# Fitting a nanobody to a mixed polar and greasy site on a thermonuclease

The site on this target, a thermonuclease family protein from Bacillaceae, posed a problem of mixed chemistry. Leucine, proline and valine offered nonpolar surface, but they lay among glutamates, arginines and exposed backbone. A binder had to cover the greasy parts while compensating any polar groups it took away from water.

Target sequence: MYVNMYVSNGERVTVNVTRVIDGDTFVADVSFNVLGNVFVLKEQHFRMEGINAPERKGETKELGEASRAFLESVIGGKSVEVVVPSKEKYGRWLATVYLGDLDVNGYMVQQGYAVFREY

Starting nanobody: QVQLQESGGGLVQAGGSLRLSCAASGRTRPILAMAWFRQTPGKEREFVAAIYWPGIPPLYADSVKGRLTISRGNAKNTVSLQMNVLKPDDTAVYYCAALFFVRDSSSLYWGQGTQVTVSS

The two are predicted to dock like this:
Amino acid sequence: MYVNMYVSNGERVTVNVTRVIDGDTFVADVSFNVLGNVFVLKEQHFRMEGINAPERKGETKELGEASRAFLESVIGGKSVEVVVPSKEKYGRWLATVYLGDLDVNGYMVQQGYAVFREY
Amino acid sequence: QVQLQESGGGLVQAGGSLRLSCAASGRTRPILAMAWFRQTPGKEREFVAAIYWPGIPPLYADSVKGRLTISRGNAKNTVSLQMNVLKPDDTAVYYCAALFFVRDSSSLYWGQGTQVTVSS
Repeated sequence: MYVNMYVSNGERVTVNVTRVIDGDTFVADVSFNVLGNVFVLKEQHFRMEGINAPERKGETKELGEASRAFLESVIGGKSVEVVVPSKEKYGRWLATVYLGDLDVNGYMVQQGYAVFREY
Repeated sequence: QVQLQESGGGLVQAGGSLRLSCAASGRTRPILAMAWFRQTPGKEREFVAAIYWPGIPPLYADSVKGRLTISRGNAKNTVSLQMNVLKPDDTAVYYCAALFFVRDSSSLYWGQGTQVTVSS
């Protein structure tokens, strides 16, 4: 089923995290309600908007794995809420991730496992 | 570009101590993380320790926990590696590294390295 509900225009959408790929990228199942029916889109890929974590390959791999492990400890296997203003050019959802009142994107930076993107 | 300069290497007896320092200079954005790696001939460079500038605990390789301590130096963009209870197996060239990003890709600037030799 294809619905244009991934772009929430500021509304939070519940997702169930199934795999953390690295410190700014994860996979989750998306739950949403259409006319009282709950639908689940499996295996959706999310990129945490506005931050960069070190890559898990090459010369930064140890820093990248530390970042991934920390994000896993925060959101792994949990239901979280996402705000998705857009989809990336390459098919990942850009998301700000919330665990209750916690802005997880900002938390990764505060804890030193990611940095804010600069261009 | 960033230039990294290591210092403090040398020859020490087993059981002894050394303190390595690294200073970053040049046209840089703020240094977000710095690390130490080491390399012996014929082997790949091995991660030793890293520190991010936000005040989180440093990261260490399992092989050095409890003996080596990374810390921020007194000067801006400086890190130190305190090396205690040194063993002959710690003999290596020690490289300082600094984290940077090109778009979403991460990489390291590397120093020239400083030799640490631990004798029996």

Residues are numbered sequentially along each chain, not by an antibody scheme. All structures and outcomes here were predicted, not measured.

In the starting model, the binder's CDR2 lay against the target's Leu63, Ala66 and Gln111 to Tyr113. CDR3 covered target residues from Asn52 to Thr60 and reached Arg47 and Arg117, while CDR1 met target Val115 and Glu118. Each candidate carried mutations in the binder and was compared with the template, the best design up to that point.

## p.Pro54Gly and p.Phe101Leu

Against the template, p.Pro54Gly with p.Phe101Leu was predicted to make a far poorer binder. The binder's Pro54, in CDR2, had rested on target Gly112, and Phe101, in CDR3, had covered target Asn52, Ala53, Pro54 and Val115. The candidate had no reliable pose. A looser loop or the missing aromatic face could have been responsible.

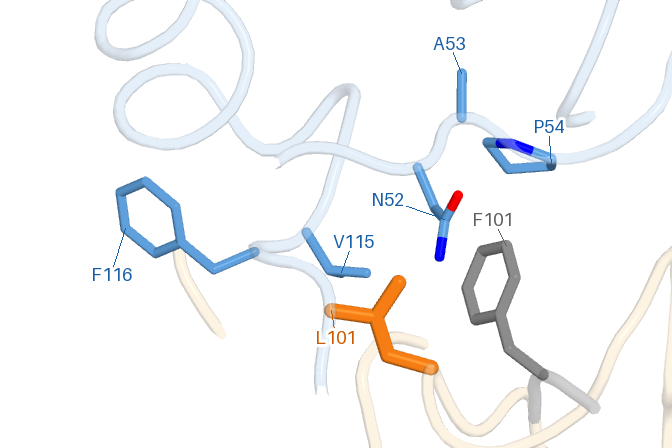
p.Phe101Leu overlaid on the template's pose near target Asn52, Ala53, Pro54 and Val115, with the old side chain gray, the new one orange and the target blue. Throughout, dashed lines are the polar contacts of just the one model drawn; the text counts only contacts that most of the models share.

## p.Leu32Tyr

With p.Leu32Tyr, the predicted advantage went to the candidate, which became the template. This CDR1 residue lay against target Val115 both before and after. The broader ring may have covered the valine better, although the contacts alone did not explain the gain.

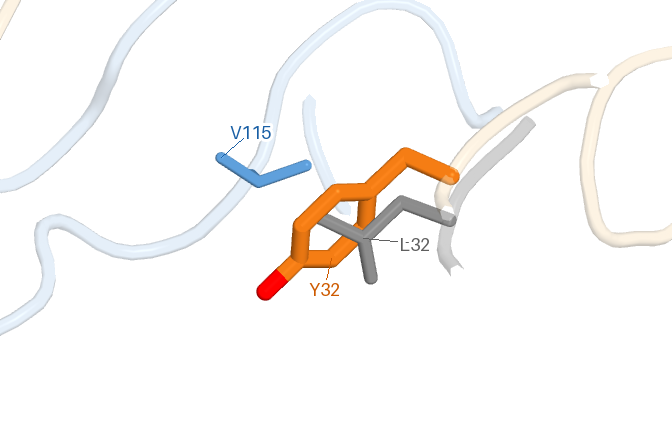
p.Leu32Tyr beside target Val115.

## p.Leu99Ser and p.Ser106Pro

Together, p.Leu99Ser and p.Ser106Pro seemed to hurt predicted binding badly. In CDR3, Leu99 had leaned on target Thr60 and Leu63. Ser106 had nestled against target Pro54 and Thr60, hydrogen-bonding to Thr60 and the Glu55 backbone. The pair gave up both nonpolar bulk and a hydroxyl, and no dependable pose remained.

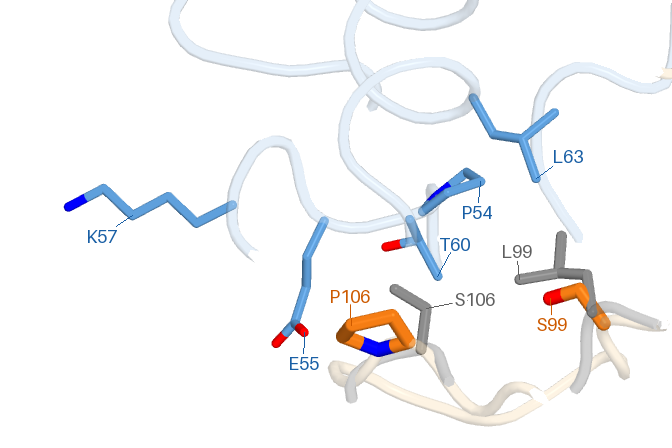
p.Ser106Pro and p.Leu99Ser overlaid on the template's pose near target Pro54, Glu55, Thr60 and Leu63.

## p.Ser106Phe

Predicted affinity fell sharply after p.Ser106Phe, and the binder could not be placed with confidence. A phenyl ring could not replace the serine's hydrogen bonds to target Glu55 and Thr60, and it was probably too large for the space.

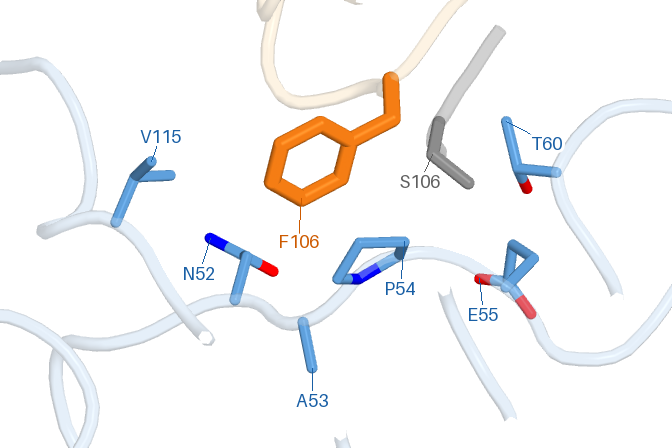
p.Ser106Phe near target Pro54, Glu55 and Thr60.

## p.Ser106Arg

Following p.Ser106Arg, the target was expected to be bound much worse than by the template. Arginine donates hydrogen bonds and might have suited the nearby target glutamates, yet no convincing complex emerged. Polarity apparently needed to come on a short side chain here.

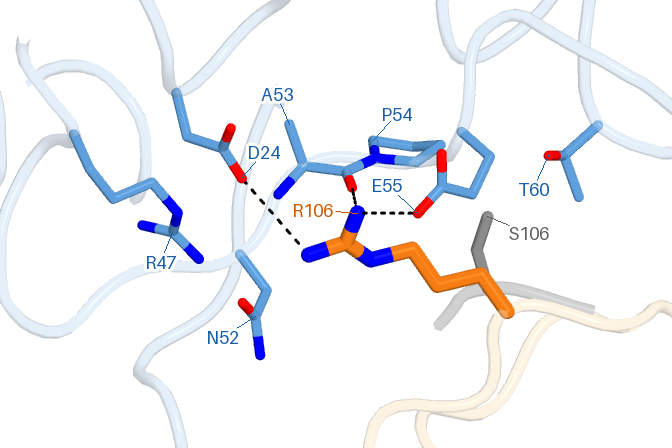
p.Ser106Arg near target Asn52, Pro54, Glu55 and Thr60.

## p.Ser105Pro and p.Leu108Phe

Combining p.Ser105Pro and p.Leu108Phe left predicted binding about the same, so the template stayed. In CDR3, Ser105 had only grazed target Glu55, whereas proline lay against target Asn52 and Val115. Phe108 kept the backbone hydrogen bond to target Glu59 and the packing on Glu59 and Thr60, and added Leu63.

Elsewhere, binder Tyr32 gained a hydrogen bond to the target's Gly112 backbone, but Tyr52 lost one to the target's Leu63 backbone, and Phe101 slipped off target Asn52 and Ala53. Gains and losses may have cancelled.

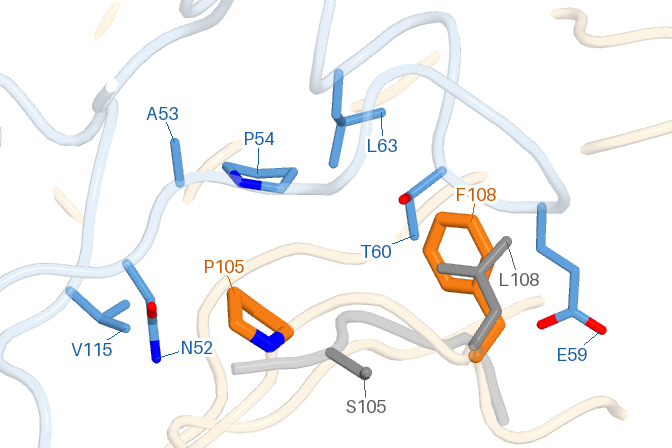
p.Leu108Phe and p.Ser105Pro near target Asn52, Glu59, Thr60, Leu63 and Val115.

## p.Leu99Arg

For p.Leu99Arg, the prediction strongly favored the template, and the candidate's placement was uncertain. Leucine had supplied a nonpolar surface to target Thr60 and Leu63. Burying a long, charged side chain there was probably costly.

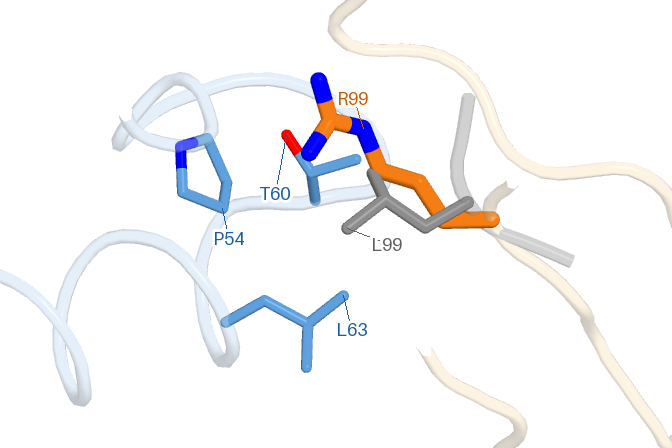
p.Leu99Arg near target Pro54, Thr60 and Leu63.

## p.Asp104Gln and p.Ser107Gln

The CDR3 pair p.Asp104Gln and p.Ser107Gln seemed to matter little for predicted binding and was not kept. The salt bridge from Asp104 to target Arg117 became simple packing, and Gln107 lacked the serine's hydrogen bond to target Glu59. Neither interaction looked essential, although new contacts from binder Tyr32 to target Pro54 and Gly112 may have compensated.

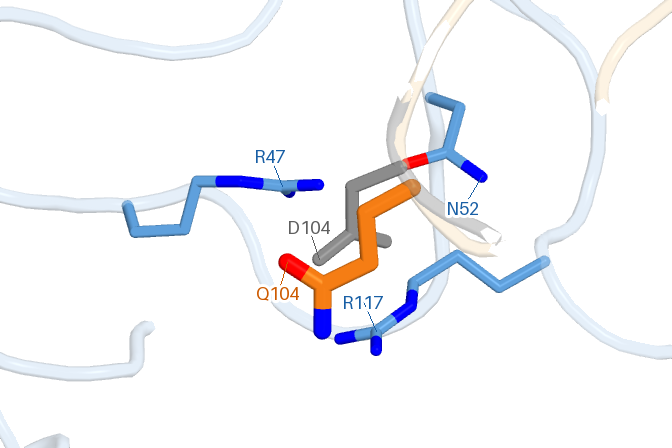
p.Asp104Gln near target Arg47, Asn52 and Arg117.

## p.Tyr32Leu and p.Ile56Tyr

Modelled affinity dropped steeply with p.Tyr32Leu and p.Ile56Tyr, and no trustworthy pose was found. The first mutation undid the tyrosine at target Val115. The second put a large ring where Ile56, in CDR2, had fitted against target Gln111, Gly112 and Tyr113. Since the starting design had accommodated Leu32, crowding at position 56 was the likelier cause of the lost pose.

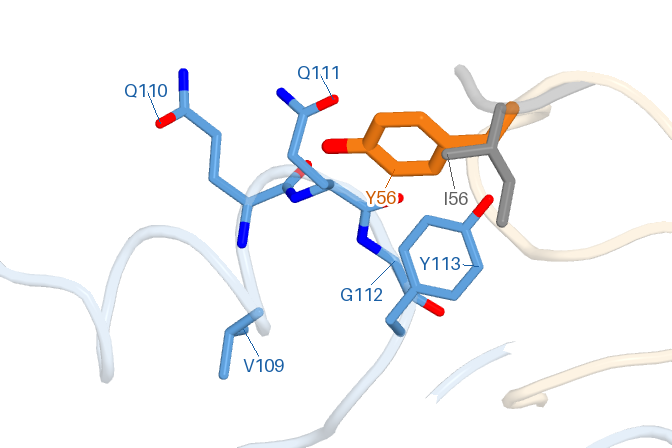
p.Ile56Tyr overlaid on the template's pose near target Gln111, Gly112 and Tyr113.

## p.Ser106Phe and p.Ser107Arg

After p.Ser106Phe with p.Ser107Arg, the target was predicted to be held far less well. Both serines had hydrogen-bonded to the target's Glu55 to Thr60 loop. Arg107 might have paired with target Glu59, but it did not restore the pose already lost with Phe106 alone.

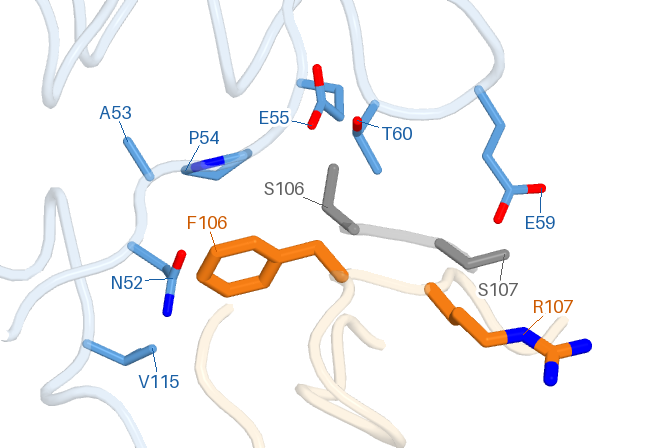
p.Ser106Phe and p.Ser107Arg near target Glu55, Glu59 and Thr60.

## p.Ser106Tyr

Relative to the template, p.Ser106Tyr gave a much poorer predicted binder, with no settled position on the target. Tyrosine retained a hydroxyl, but at the far end of a ring, presumably out of register with target Thr60 and the Glu55 backbone.

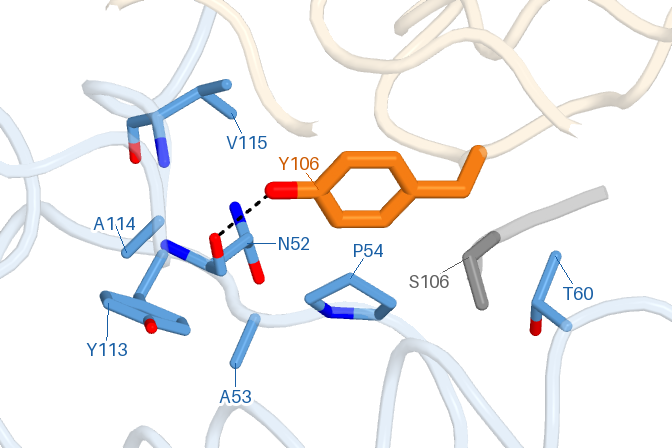
p.Ser106Tyr near target Pro54, Thr60 and Val115.

## p.Asp104Thr and p.Ser106Tyr

Set against p.Asp104Thr with p.Ser106Tyr, the template held a large computed advantage. Threonine removed the charge that had paired with target Arg117, and the complex was again ill-defined. Tyr106 had done as much alone, so this said little about position 104.

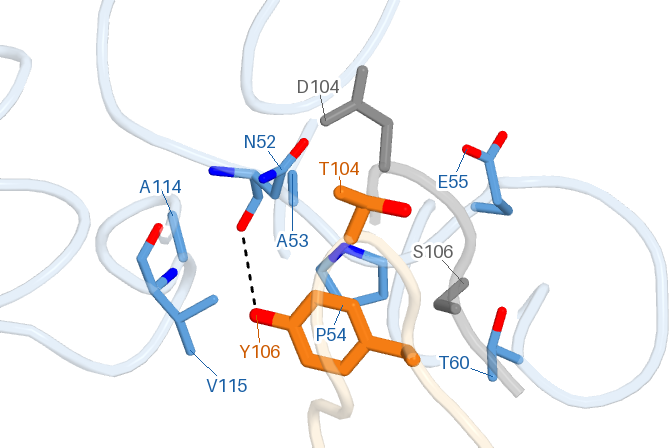
p.Ser106Tyr and p.Asp104Thr near target Asn52, Pro54, Thr60 and Val115.

## p.Leu59Ile and p.Leu108Tyr

The combination of p.Leu59Ile and p.Leu108Tyr appeared to help predicted binding and became the template. Ile59, in CDR2, kept the contact with target Ala66 and added Leu63. Tyr108 preserved the backbone hydrogen bond to target Glu59 and the packing on Glu59 and Thr60, and it too reached Leu63.

Fuller burial of that leucine was a plausible reason, but neither mutation was tested alone. Phe108 had also reached it, in a candidate that only tied.

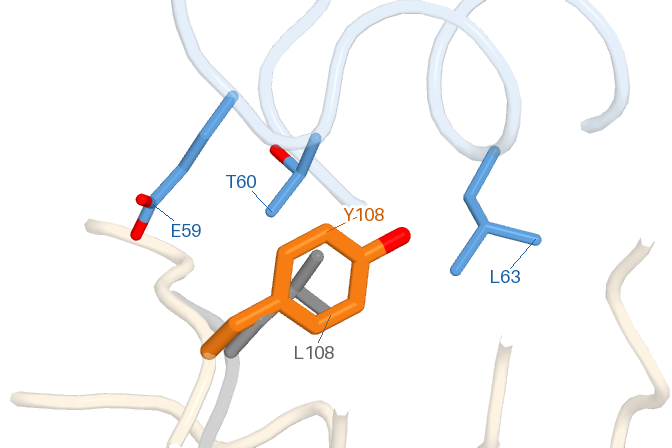
p.Leu108Tyr near target Glu59, Thr60 and Leu63.

## p.Tyr52Phe

Computed affinity decreased greatly following p.Tyr52Phe, leaving no credible pose. This CDR2 tyrosine had packed against target Leu63 and hydrogen-bonded to its backbone, and the mutation removed only the hydroxyl. That group evidently mattered, but the bond was an incomplete explanation, since earlier candidates had lost it and still tied.

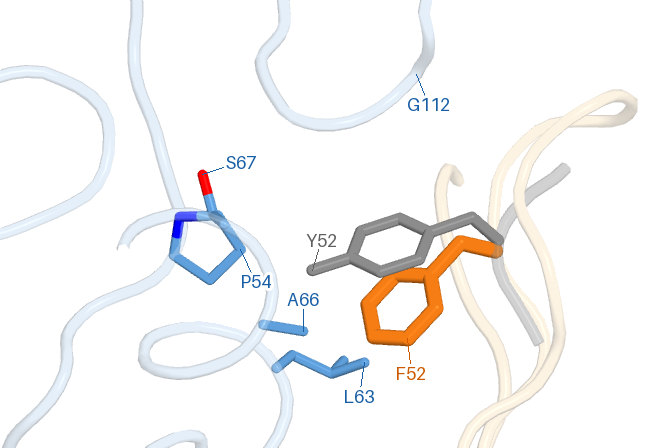
p.Tyr52Phe overlaid on the template's pose near target Leu63, Ala66 and Ser67.

## p.Arg103Lys and p.Tyr108Thr

With p.Arg103Lys and p.Tyr108Thr, the target was expected to be bound far more weakly, and the pose was unresolved. Both CDR3 residues had hydrogen-bonded through their backbones, to target Asn52 and Glu59 respectively, which the replacements could in principle also do. Threonine's smaller surface against target Thr60 and Leu63 was one suspect, but the lysine could not be excluded.

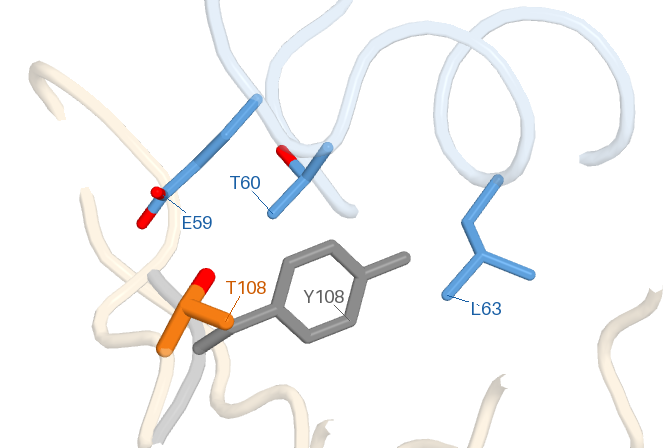
p.Tyr108Thr overlaid on the template's pose near target Glu59, Thr60 and Leu63.

## p.Ser106Leu

On its own, p.Ser106Leu was predicted to yield a poorer binder. Leucine did find a place, against target Ala53, Pro54 and Val115, but without the hydrogen bonds to Glu55 and Thr60. Binder Ala50, Leu99 and Phe101 each lost some packing too. The penalty was milder than with the rings or arginine, consistent with both size and hydrogen bonding mattering here.

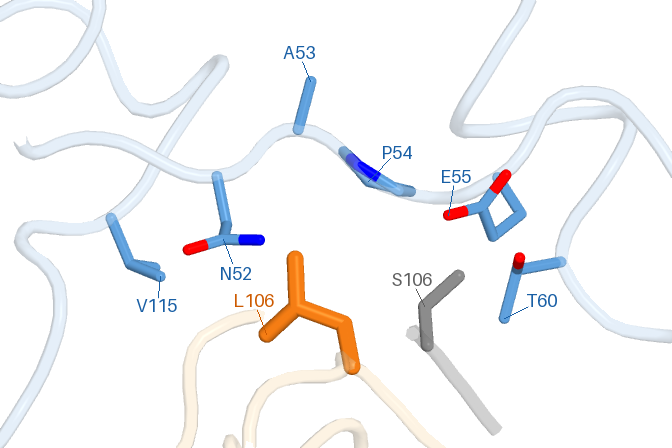
p.Ser106Leu near target Ala53, Pro54, Thr60 and Val115.

## p.Gly55Thr and p.Ile59Leu

With p.Gly55Thr and p.Ile59Leu, the predicted edge went to the candidate, and both CDR2 mutations were kept. Position 55 made no lasting target contact as either residue. The restored Leu59 lay on target Glu62 and Leu63, where isoleucine had met Leu63 and Ala66.

Binder Tyr32 gained packing on target Pro54 and a hydrogen bond to the Gly112 backbone, and framework Phe47 reached target Leu63. Binder Tyr52 lost its hydrogen bond. Threonine may have restrained the loop and adjusted the fit, though its effect was not isolated.

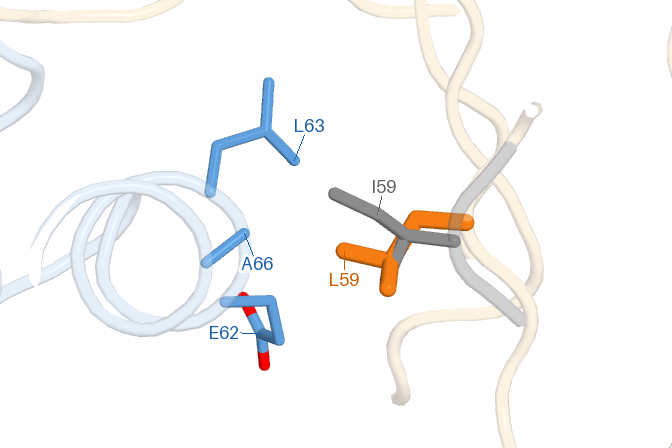
p.Ile59Leu near target Glu62, Leu63 and Ala66.

## p.Tyr52Phe and p.Leu99Phe

Pairing p.Tyr52Phe with p.Leu99Phe seemed very damaging to predicted binding, and no reliable complex formed in the model. Tyr52 had rested on target Leu63, and Leu99 on target Pro54, Thr60 and Leu63. A ring at position 99 may have overfilled that space, but Phe52 alone had already been enough to unsettle an earlier template.

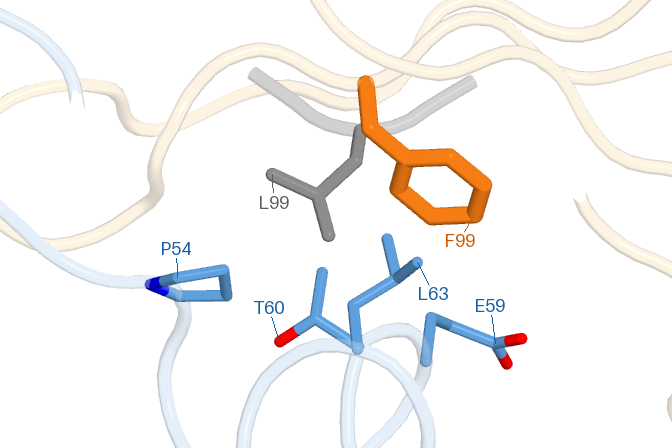
p.Leu99Phe near target Pro54, Thr60 and Leu63.

## The resulting design

The best design came from the p.Gly55Thr and p.Ile59Leu candidate. It differed from the start by p.Leu32Tyr, p.Gly55Thr and p.Leu108Tyr, had a confidently modelled interface, and was predicted to bind far better.

Final nanobody: QVQLQESGGGLVQAGGSLRLSCAASGRTRPIYAMAWFRQTPGKEREFVAAIYWPTIPPLYADSVKGRLTISRGNAKNTVSLQMNVLKPDDTAVYYCAALFFVRDSSSYYWGQGTQVTVSS

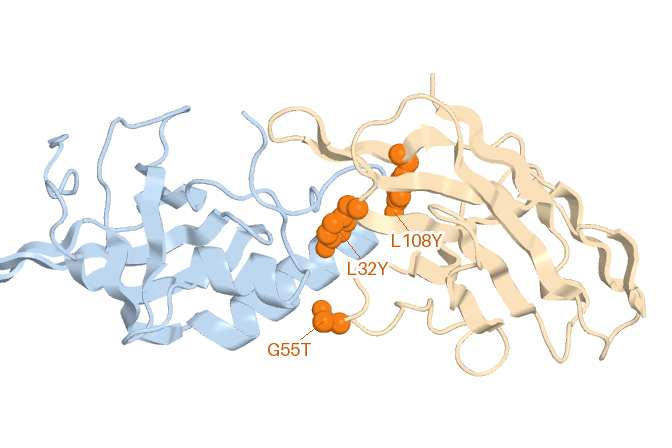
The whole final complex, with the target pale blue, the binder pale orange and side chains that differ from the start as orange spheres.

## What this target wants from a binder

The predictions favored nonpolar cover for target Leu63, supplied by binder Phe47, Ala50, Tyr52, Leu59 and Leu99. They also favored aromatic cover for target Pro54 and Val115, from Tyr32 and Phe101, with the compact Ile56 against target Gly112 and Tyr113.

Along the target's Glu55 to Thr60 loop, they favored a small hydrogen-bonding serine at binder position 106 and a sizeable side chain, best seen as tyrosine, at 108. The binder's Asp104 salt bridges and Ser107 hydrogen bond looked more negotiable.

The clearest things to avoid were a larger residue at 106, arginine at 99 and loss of the hydroxyl at 52. Bulk at 56 and smaller residues at 101 or 108 were also suspect, though they were tried only alongside other mutations.